Scientist: The target is the nitrogenase iron-molybdenum cofactor biosynthesis protein NifX from Methanothermobacter: MMVIHVIRIAVASDDGRYVNRHFADADAFIVFERIDNEIKFSEIRKLDGGKIEKHDDRWRRVLDLIDDCEIVICRRIGEKPLEEAKRRGVIVFESDDGIAAAILKSLTELNISCRV

The starting binder is this nanobody, with each chain numbered sequentially as shown: QVQLVESGGGLVQPGGSLRLSCAASGFTFSGYVDIWVRQAPGKGPEWIAYIKPGGSPHRDDSTKGRFTISRDNAKNTLYLQMTSLKPEDTALYYCARWDSEYVALDYRGPGTQVTVSS

Predicted structure:
Amino acid sequence: MMVIHVIRIAVASDDGRYVNRHFADADAFIVFERIDNEIKFSEIRKLDGGKIEKHDDRWRRVLDLIDDCEIVICRRIGEKPLEEAKRRGVIVFESDDGIAAAILKSLTELNISCRV
Amino acid sequence: QVQLVESGGGLVQPGGSLRLSCAASGFTFSGYVDIWVRQAPGKGPEWIAYIKPGGSPHRDDSTKGRFTISRDNAKNTLYLQMTSLKPEDTALYYCARWDSEYVALDYRGPGTQVTVSS
Repeated sequence: MMVIHVIRIAVASDDGRYVNRHFADADAFIVFERIDNEIKFSEIRKLDGGKIEKHDDRWRRVLDLIDDCEIVICRRIGEKPLEEAKRRGVIVFESDDGIAAAILKSLTELNISCRV
Repeated sequence: QVQLVESGGGLVQPGGSLRLSCAASGFTFSGYVDIWVRQAPGKGPEWIAYIKPGGSPHRDDSTKGRFTISRDNAKNTLYLQMTSLKPEDTALYYCARWDSEYVALDYRGPGTQVTVSS
């Protein structure tokens, strides 16, 4: 029996074309799944509209939203959220490319094959 | 040529309901991920709801189930059923198509205005 490995990729984008949001500022992530060397749209995850408490950094809420994803792609990420992402096993790429290009570049840098 | 045209917007009182339509031509909706997005004046776009190929209609979590997306494949039309409308729902609503091959939104409509006011 073969277990199919699904790679989840979260992308910070509000226009559906480019990676254009900073990690801590993103309101939504588009989640893709790599299955059988193909990239497929999975879902859009949105941050709840609650206020940020003074002891509850927004970047922690963002990371909780997508820390089940192996790869996260955003415009920029700060040092603290990046360190915590690494601790959780989340690989972060910074990009301002088109979504497809950013995903393919991330997979190439990780030596993960993907069909077009 | 691919074309998306929204309709069904207008002025509605708080607590009211509207059904937005997005008619597609030049392609078949059922093969794509189709999305409703809204944009209020001075704000960035906000993802509202989506439906995948073969997917069932679902409610958008951020609106606590007030908005439901559906698709009529026979009419090649995407819908957004909005209920319990609030002033903060005032926005331009547009539909868009997600192209899996390019991993991006490739087409959107011009939008239909929804205004929720007393």

Colleague: All the structures and outcomes here are computed predictions, not measurements.

Scientist: Assume the first edit to the binder is Ser100 to Asp. Is binding predicted to drop?

Colleague: No, it's predicted to rise. The starting design has no reliable placement on the target, whereas this variant settles with Asp100, in CDR3, just grazing target Ile39, Lys40 and Phe41. An acid may suit the positive charge of that lysine. This variant becomes the reference, the design that we edit and compare against.

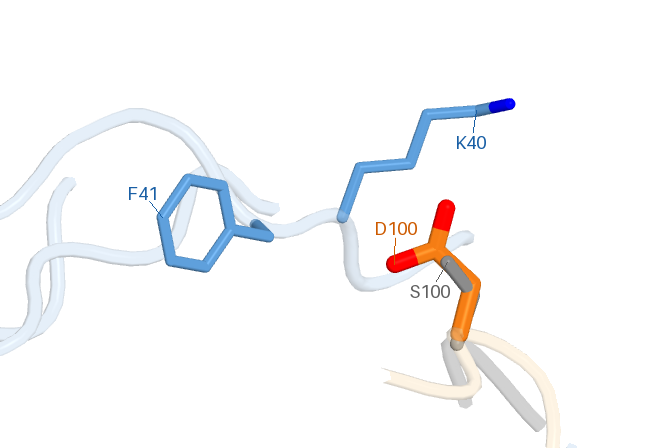
Binder Ser100 to Asp beside target Lys40 and Phe41, with the old side chain gray, the new one orange and target residues blue. In every panel, a dashed line is a polar contact in that particular model; the description keeps to bonds found in a majority of the models.

Scientist: Does Asp100 to Ala improve affinity?

Colleague: No, predicted affinity drops. Asp100 only brushes target Ile39, Lys40 and Phe41, yet with alanine the binder's placement becomes uncertain. That suggests the carboxylate matters more than its light contact implies. Asp100 stays.

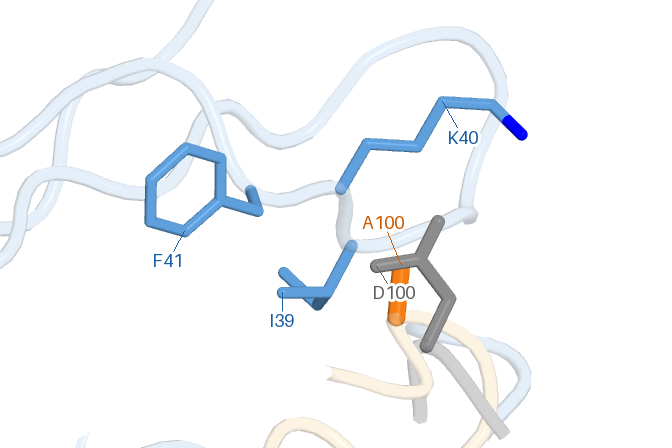
Binder Asp100 to Ala, with target Ile39, Lys40 and Phe41.

Scientist: Which better describes the Trp98 to Phe variant, a stronger binder than the reference or a weaker one?

Colleague: Neither; it's predicted to bind about equally. Trp98 in CDR3 rests against target Gly16, Ile30, Phe32 and Phe41. The smaller ring keeps only the two phenylalanines, so those aromatic contacts may be the ones that count. The reference keeps tryptophan.

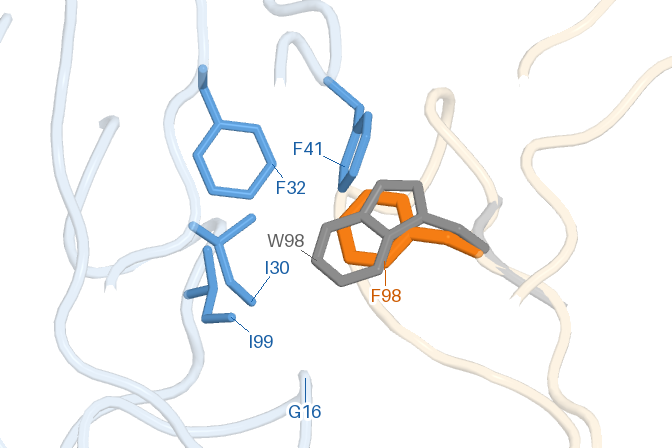
Binder Trp98 to Phe, with target Gly16, Ile30, Phe32, Phe41 and Ile99.

Scientist: What happens to binding with Trp98 to Ile?

Colleague: Predicted binding decreases sharply, and the binder no longer has a dependable position. Isoleucine is hydrophobic too, but a short, branched side chain probably can't cover target Phe32 and Phe41 as either flat ring does. Trp98 stays.

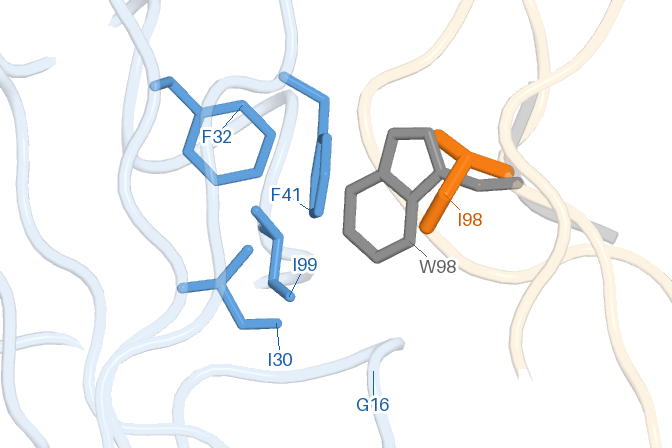
Binder Trp98 to Ile, with target Gly16, Ile30, Phe32, Phe41 and Ile99.

Scientist: This step combines Asp100 to Phe, Val103 to Ile and Leu105 to Ser, all in CDR3. Does it reduce affinity?

Colleague: Yes, predicted affinity falls a long way, with no trustworthy arrangement of the complex. In the reference, Val103 lies against target Phe32, Ile39 and Ala100, while binder Leu105 touches target Gly16 and shares a backbone-to-backbone hydrogen bond with it. The step alters both sites and removes the acid near target Lys40, so it can't single out a cause. None of these edits is kept.

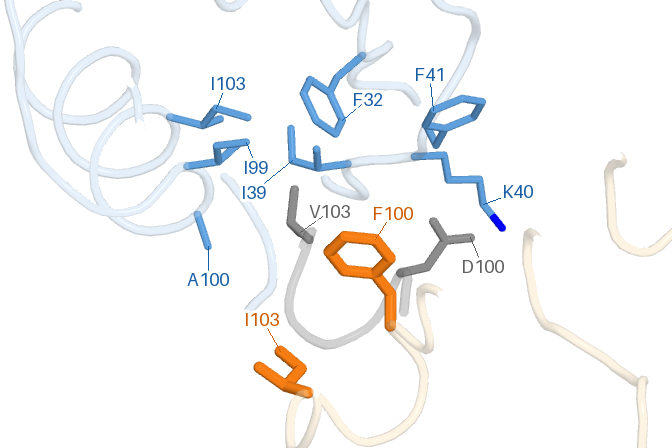
Binder Val103 to Ile and Asp100 to Phe, overlaid on the reference pose, with target residues including Phe32, Ile39, Lys40, Phe41 and Ala100.

Scientist: If Leu105 to His went into the binder, would the complex be more or less stable?

Colleague: Much less stable, by prediction. Leucine sits against the target loop at Gly16, while the histidine variant finds no convincing fit. Glycine leaves the loop's backbone exposed, and an aliphatic side chain may lie on it better than a polar ring. Leu105 stays.

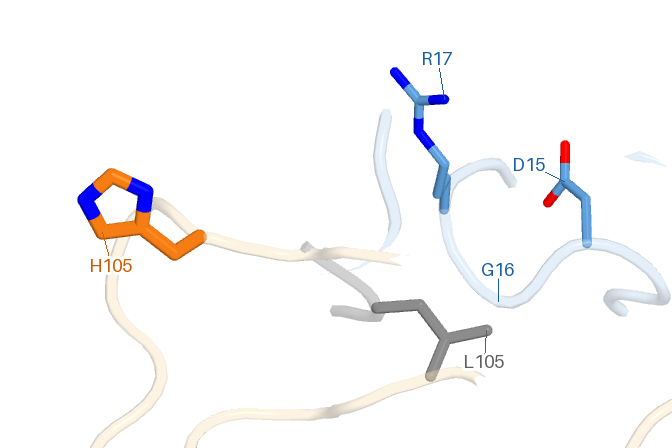
Binder Leu105 to His, overlaid on the reference pose, with target Asp15, Gly16 and Arg17.

Scientist: Assume Gly31 to Asp is introduced in CDR1. Is binding predicted to drop?

Colleague: No, it's predicted to rise. Neither residue makes a lasting contact with the target, so the contacts don't explain the gain. Asp31 joins Asp100 in the reference.

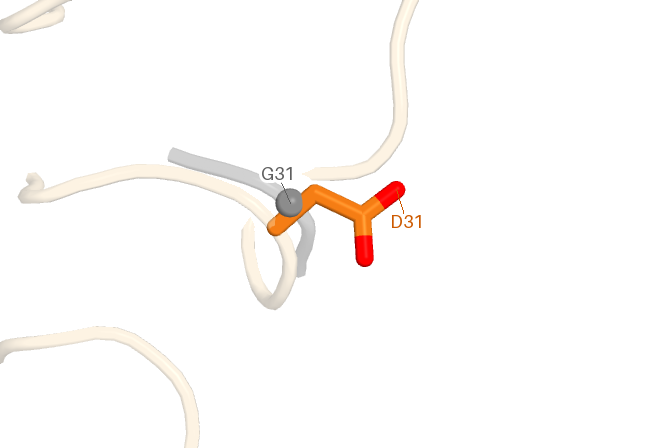
Binder Gly31 to Asp, with no target residue near enough to be drawn.

Scientist: Can you tell me whether Asp100 to Val improves affinity?

Colleague: No, modelled affinity drops steeply. In the current reference, Asp100 leans on target Lys40 and hydrogen-bonds to the backbone of target Phe41. Valine's side chain can't form such a bond, and it holds no steady contact. Elsewhere, binder Trp47 loses its contact with target Asp14. Asp100 is retained.

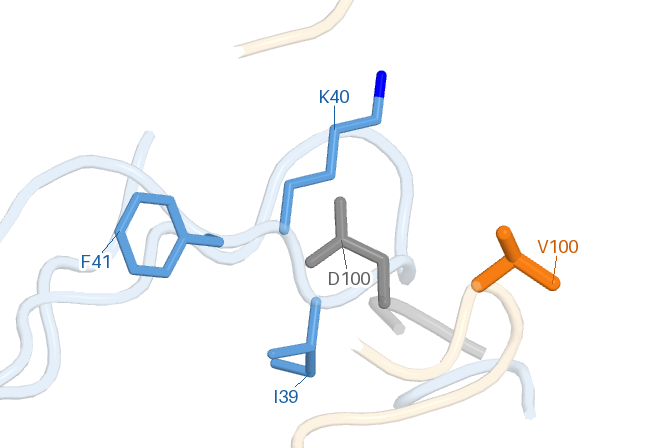
Binder Asp100 to Val, with target Ile39, Lys40 and Phe41.

Scientist: Is the Leu105 to Arg variant a stronger binder than the reference, or a weaker one?

Colleague: A far weaker one in the predictions, with no settled placement. Leu105 here has its contacts with target Gly16 plus a backbone hydrogen bond to target Arg17. A long, positive side chain may sit badly near that arginine, though the histidine result suggests that losing leucine's shape is costly in itself. The reference is unchanged.

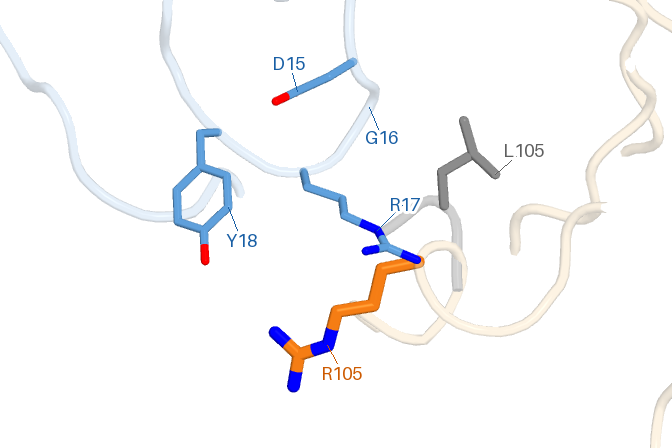
Binder Leu105 to Arg, overlaid on the reference pose, with target Asp15, Gly16, Arg17 and Tyr18.

Scientist: Take Leu105 to Ser on its own. What happens to binding?

Colleague: Computed binding decreases greatly, and the binder's position is again uncertain. Serine could in principle make the same backbone bonds to target Gly16 and Arg17, and it's too small to crowd them. I infer that leucine's nonpolar bulk helps hold this stretch against the loop. Leu105 stays.

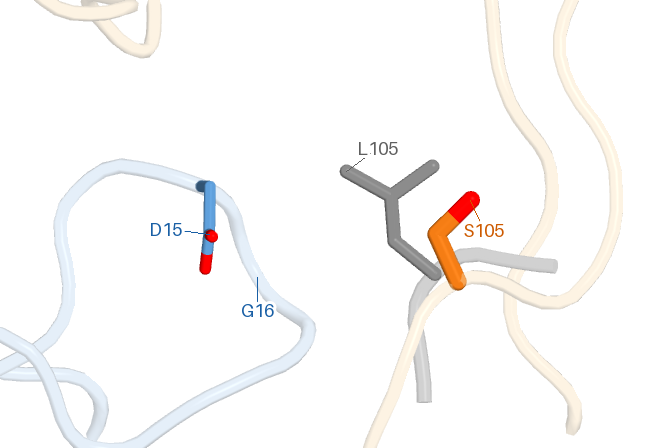
Binder Leu105 to Ser, with target Asp15 and Gly16.

Scientist: Does Tyr50 to Asn, in CDR2, reduce affinity?

Colleague: No, it leaves predicted affinity about as it is. Tyr50 lies across target Phe41, Glu43 and Ile44 and hydrogen-bonds to that isoleucine's backbone. Asparagine keeps only the Phe41 contact. Meanwhile, target Lys46 gains a hydrogen bond to the backbone of binder Ile48 and loses a salt bridge with binder Glu46. Either the rearrangement compensates or the ring's extra contacts add little. The reference keeps Tyr50.

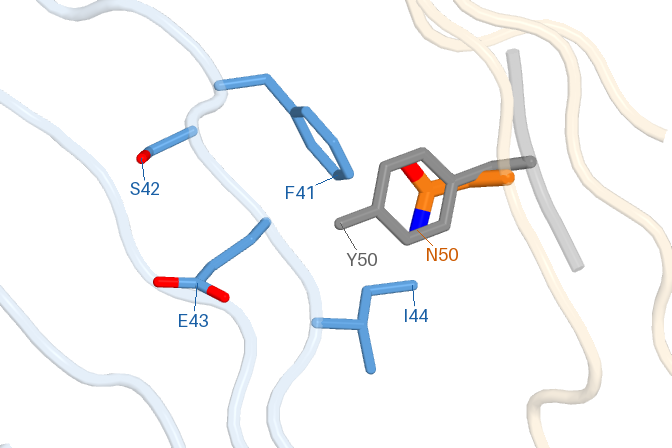
Binder Tyr50 to Asn, with target Phe41, Ser42, Glu43 and Ile44.

Scientist: If Val103 to Leu went into the binder, would the complex be more or less stable?

Colleague: More stable, as modelled. Both residues nestle against target Phe32, Ile39 and Ala100, a nonpolar patch where strands meet a helix. The partners are the same, so leucine's longer reach may simply fill the space better. Leu103 enters the reference.

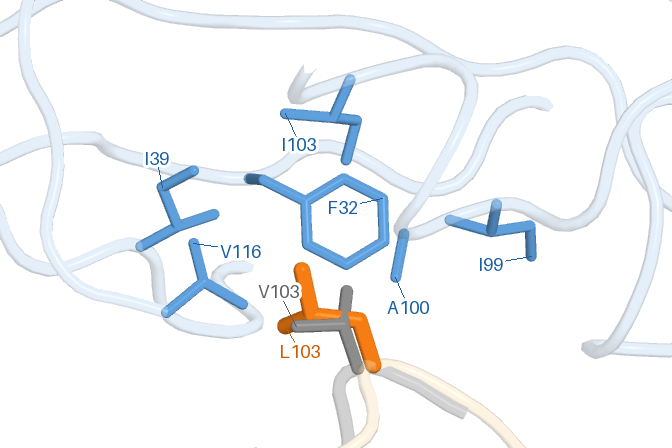
Binder Val103 to Leu, with target Phe32, Ile39, Ile99, Ala100, Ile103 and Val116.

Scientist: Assume Val33 to Tyr, Lys52 to Met and Asp100 to Leu come together. Is binding predicted to drop?

Colleague: Yes, it's predicted to drop heavily, leaving no reliable binding arrangement. Val33 in CDR1 and Lys52 in CDR2 both press on target Phe41. Binder Lys52 and Asp100 also hydrogen-bond to the target backbone, at Ser42 and Phe41 respectively. Methionine and leucine lack those polar groups, and tyrosine may crowd the phenylalanine, but the effects can't be separated. All three edits are left behind.

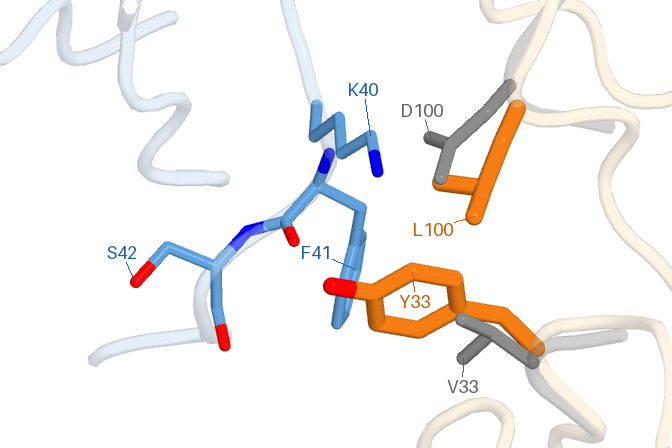
Binder Asp100 to Leu and Val33 to Tyr, overlaid on the reference pose, with target Lys40, Phe41 and Ser42.

Scientist: Does affinity improve with Val33 to Tyr, Lys52 to Phe and Asp106 to Gln?

Colleague: No, predicted affinity drops a great deal, and the binder can't be placed with confidence. Two large rings replace residues touching target Phe41, and the amine that bonds to target Ser42 is gone. Asp106 in CDR3 only skims target Arg17, although its charge could matter. This step and the previous one both add Tyr33 and remove Lys52, which casts suspicion on those changes without isolating either. The reference stands.

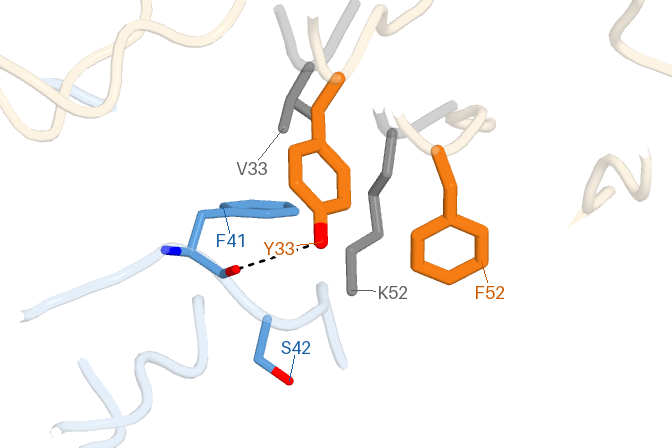
Binder Val33 to Tyr and Lys52 to Phe, with target Phe41 and Ser42.

Scientist: Which describes the variant with Asp34 to Met, Asp100 to Glu and Tyr102 to Gln, stronger than the reference or weaker?

Colleague: A stronger binder, by prediction. Glu100 keeps the negative charge and the hydrogen bond to target Phe41's backbone, but no longer rests on target Lys40. Binder residue 34, in CDR1, has no steady contact in either form, and residue 102, in CDR3, only grazes target Ala100 before and after.

Elsewhere, binder Ser62 gains packing against target Lys46. Binder Trp47 loses touch with target Asp15, binder Trp98 with target Gly16, and binder Tyr50 loses its hydrogen bond to target Ile44. These shifts don't account for the gain, and no single edit can take credit. All three pass into the reference.

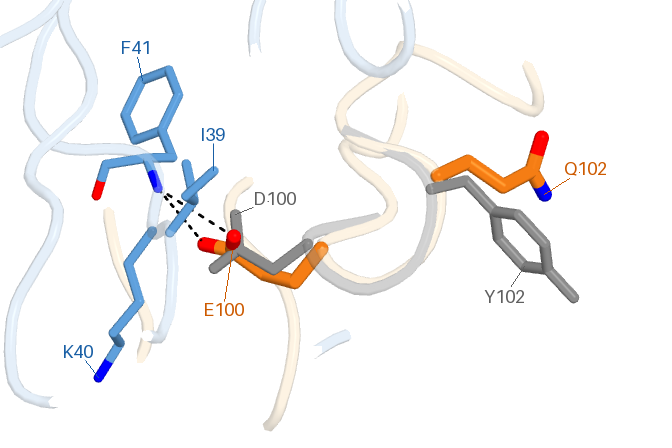
Binder Asp100 to Glu and Tyr102 to Gln, with target Ile39, Lys40 and Phe41.

Scientist: What happens to binding with Leu105 to Ile?

Colleague: Predicted binding stays roughly put. Isoleucine preserves the packing and backbone bond with target Gly16. It also makes a backbone hydrogen bond to target Arg17, which the current reference lacks, with no clear benefit. An aliphatic side chain of the same size seems to serve equally well. The reference keeps leucine.

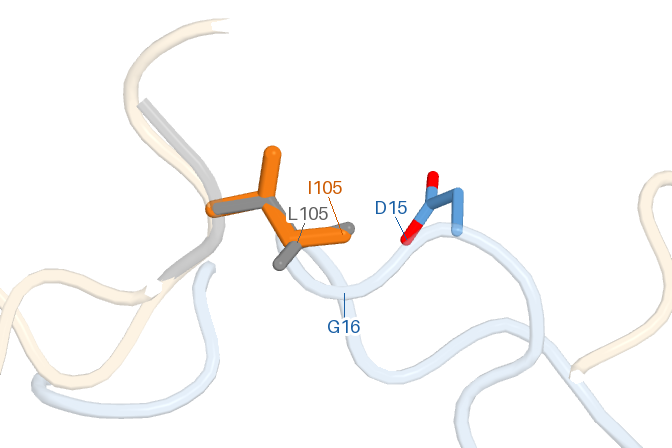
Binder Leu105 to Ile, with target Asp15 and Gly16.

Scientist: Does Leu105 to Pro reduce affinity?

Colleague: Yes, it's expected to reduce it severely, and no dependable complex emerges. Proline has no backbone NH and restricts the chain's shape, so it probably disturbs the backbone pairing with target Gly16 as well as losing leucine's reach. Leu105 stays.

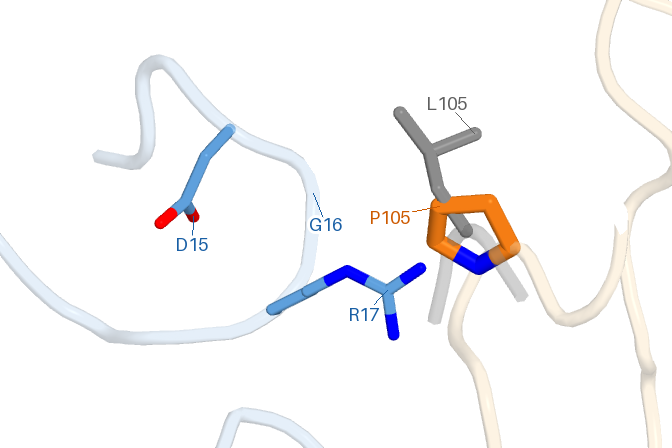
Binder Leu105 to Pro, with target Asp15, Gly16 and Arg17.

Scientist: If Val33 to Ile went in, would the complex be more or less stable?

Colleague: About equally stable, as computed. Both branched side chains touch target Phe41, and the extra carbon seems to be tolerated without adding much. Val33 stays.

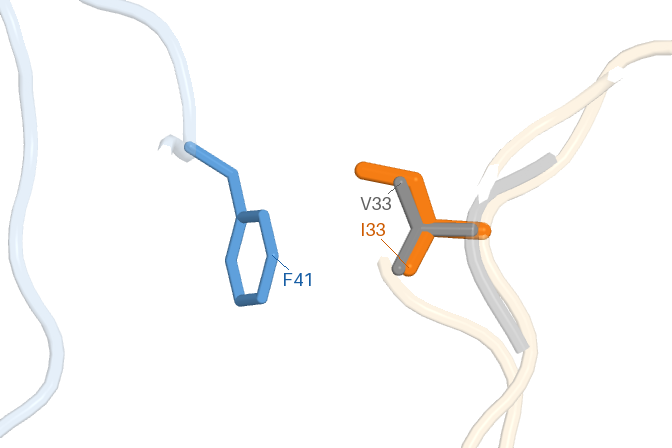
Binder Val33 to Ile, with target Phe41.

Scientist: Which design comes out best overall?

Colleague: The current reference, predicted to bind far better than the start and with a confidently modelled interface. Its net edits are Gly31 to Asp, Asp34 to Met, Ser100 to Glu, Tyr102 to Gln and Val103 to Leu.

Its sequence is: QVQLVESGGGLVQPGGSLRLSCAASGFTFSDYVMIWVRQAPGKGPEWIAYIKPGGSPHRDDSTKGRFTISRDNAKNTLYLQMTSLKPEDTALYYCARWDEEQLALDYRGPGTQVTVSS

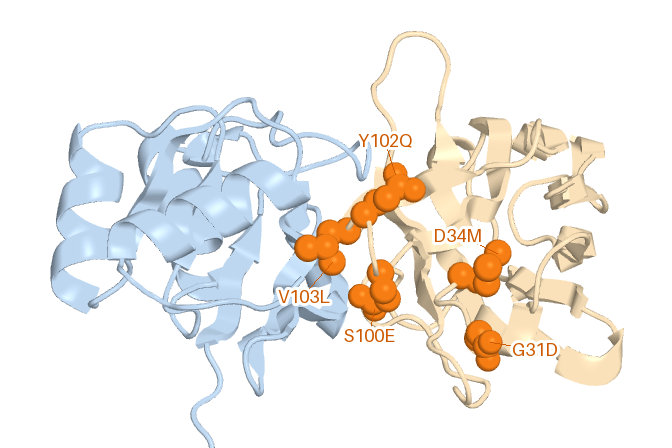
The whole final complex, with the target pale blue, the binder pale orange and side chains that differ from the start as orange spheres.

Scientist: So what does this target want from a binder?

Colleague: The predictions favor nonpolar cover for its strands, with hydrogen bonds to its exposed backbone. Binder Val33, Tyr50, Lys52 and Trp98 surround target Phe41, and Lys52 bonds to the backbone of target Ser42. The framework takes part too, though no edit tests it: binder Trp47 spans target Asp14, Gly16, Ile30 and Ile44, while binder Pro45 and Ser62 meet target Asp14 and Lys46 respectively.

In the binder's CDR3, the predictions favor an aromatic ring at 98, an acid at 100, leucine over valine at 103, and leucine or isoleucine at 105. Binder position 33 accepts valine or isoleucine, and 50 accepts tyrosine or asparagine. Asp31 is favored without steady contact, while Met34, Glu100 and Gln102 are supported only as a set.

They disfavor isoleucine at 98; serine, alanine or valine at 100; and histidine, arginine, serine or proline at 105. They also count against combinations that put tyrosine at 33 while replacing Lys52 with a hydrophobic residue.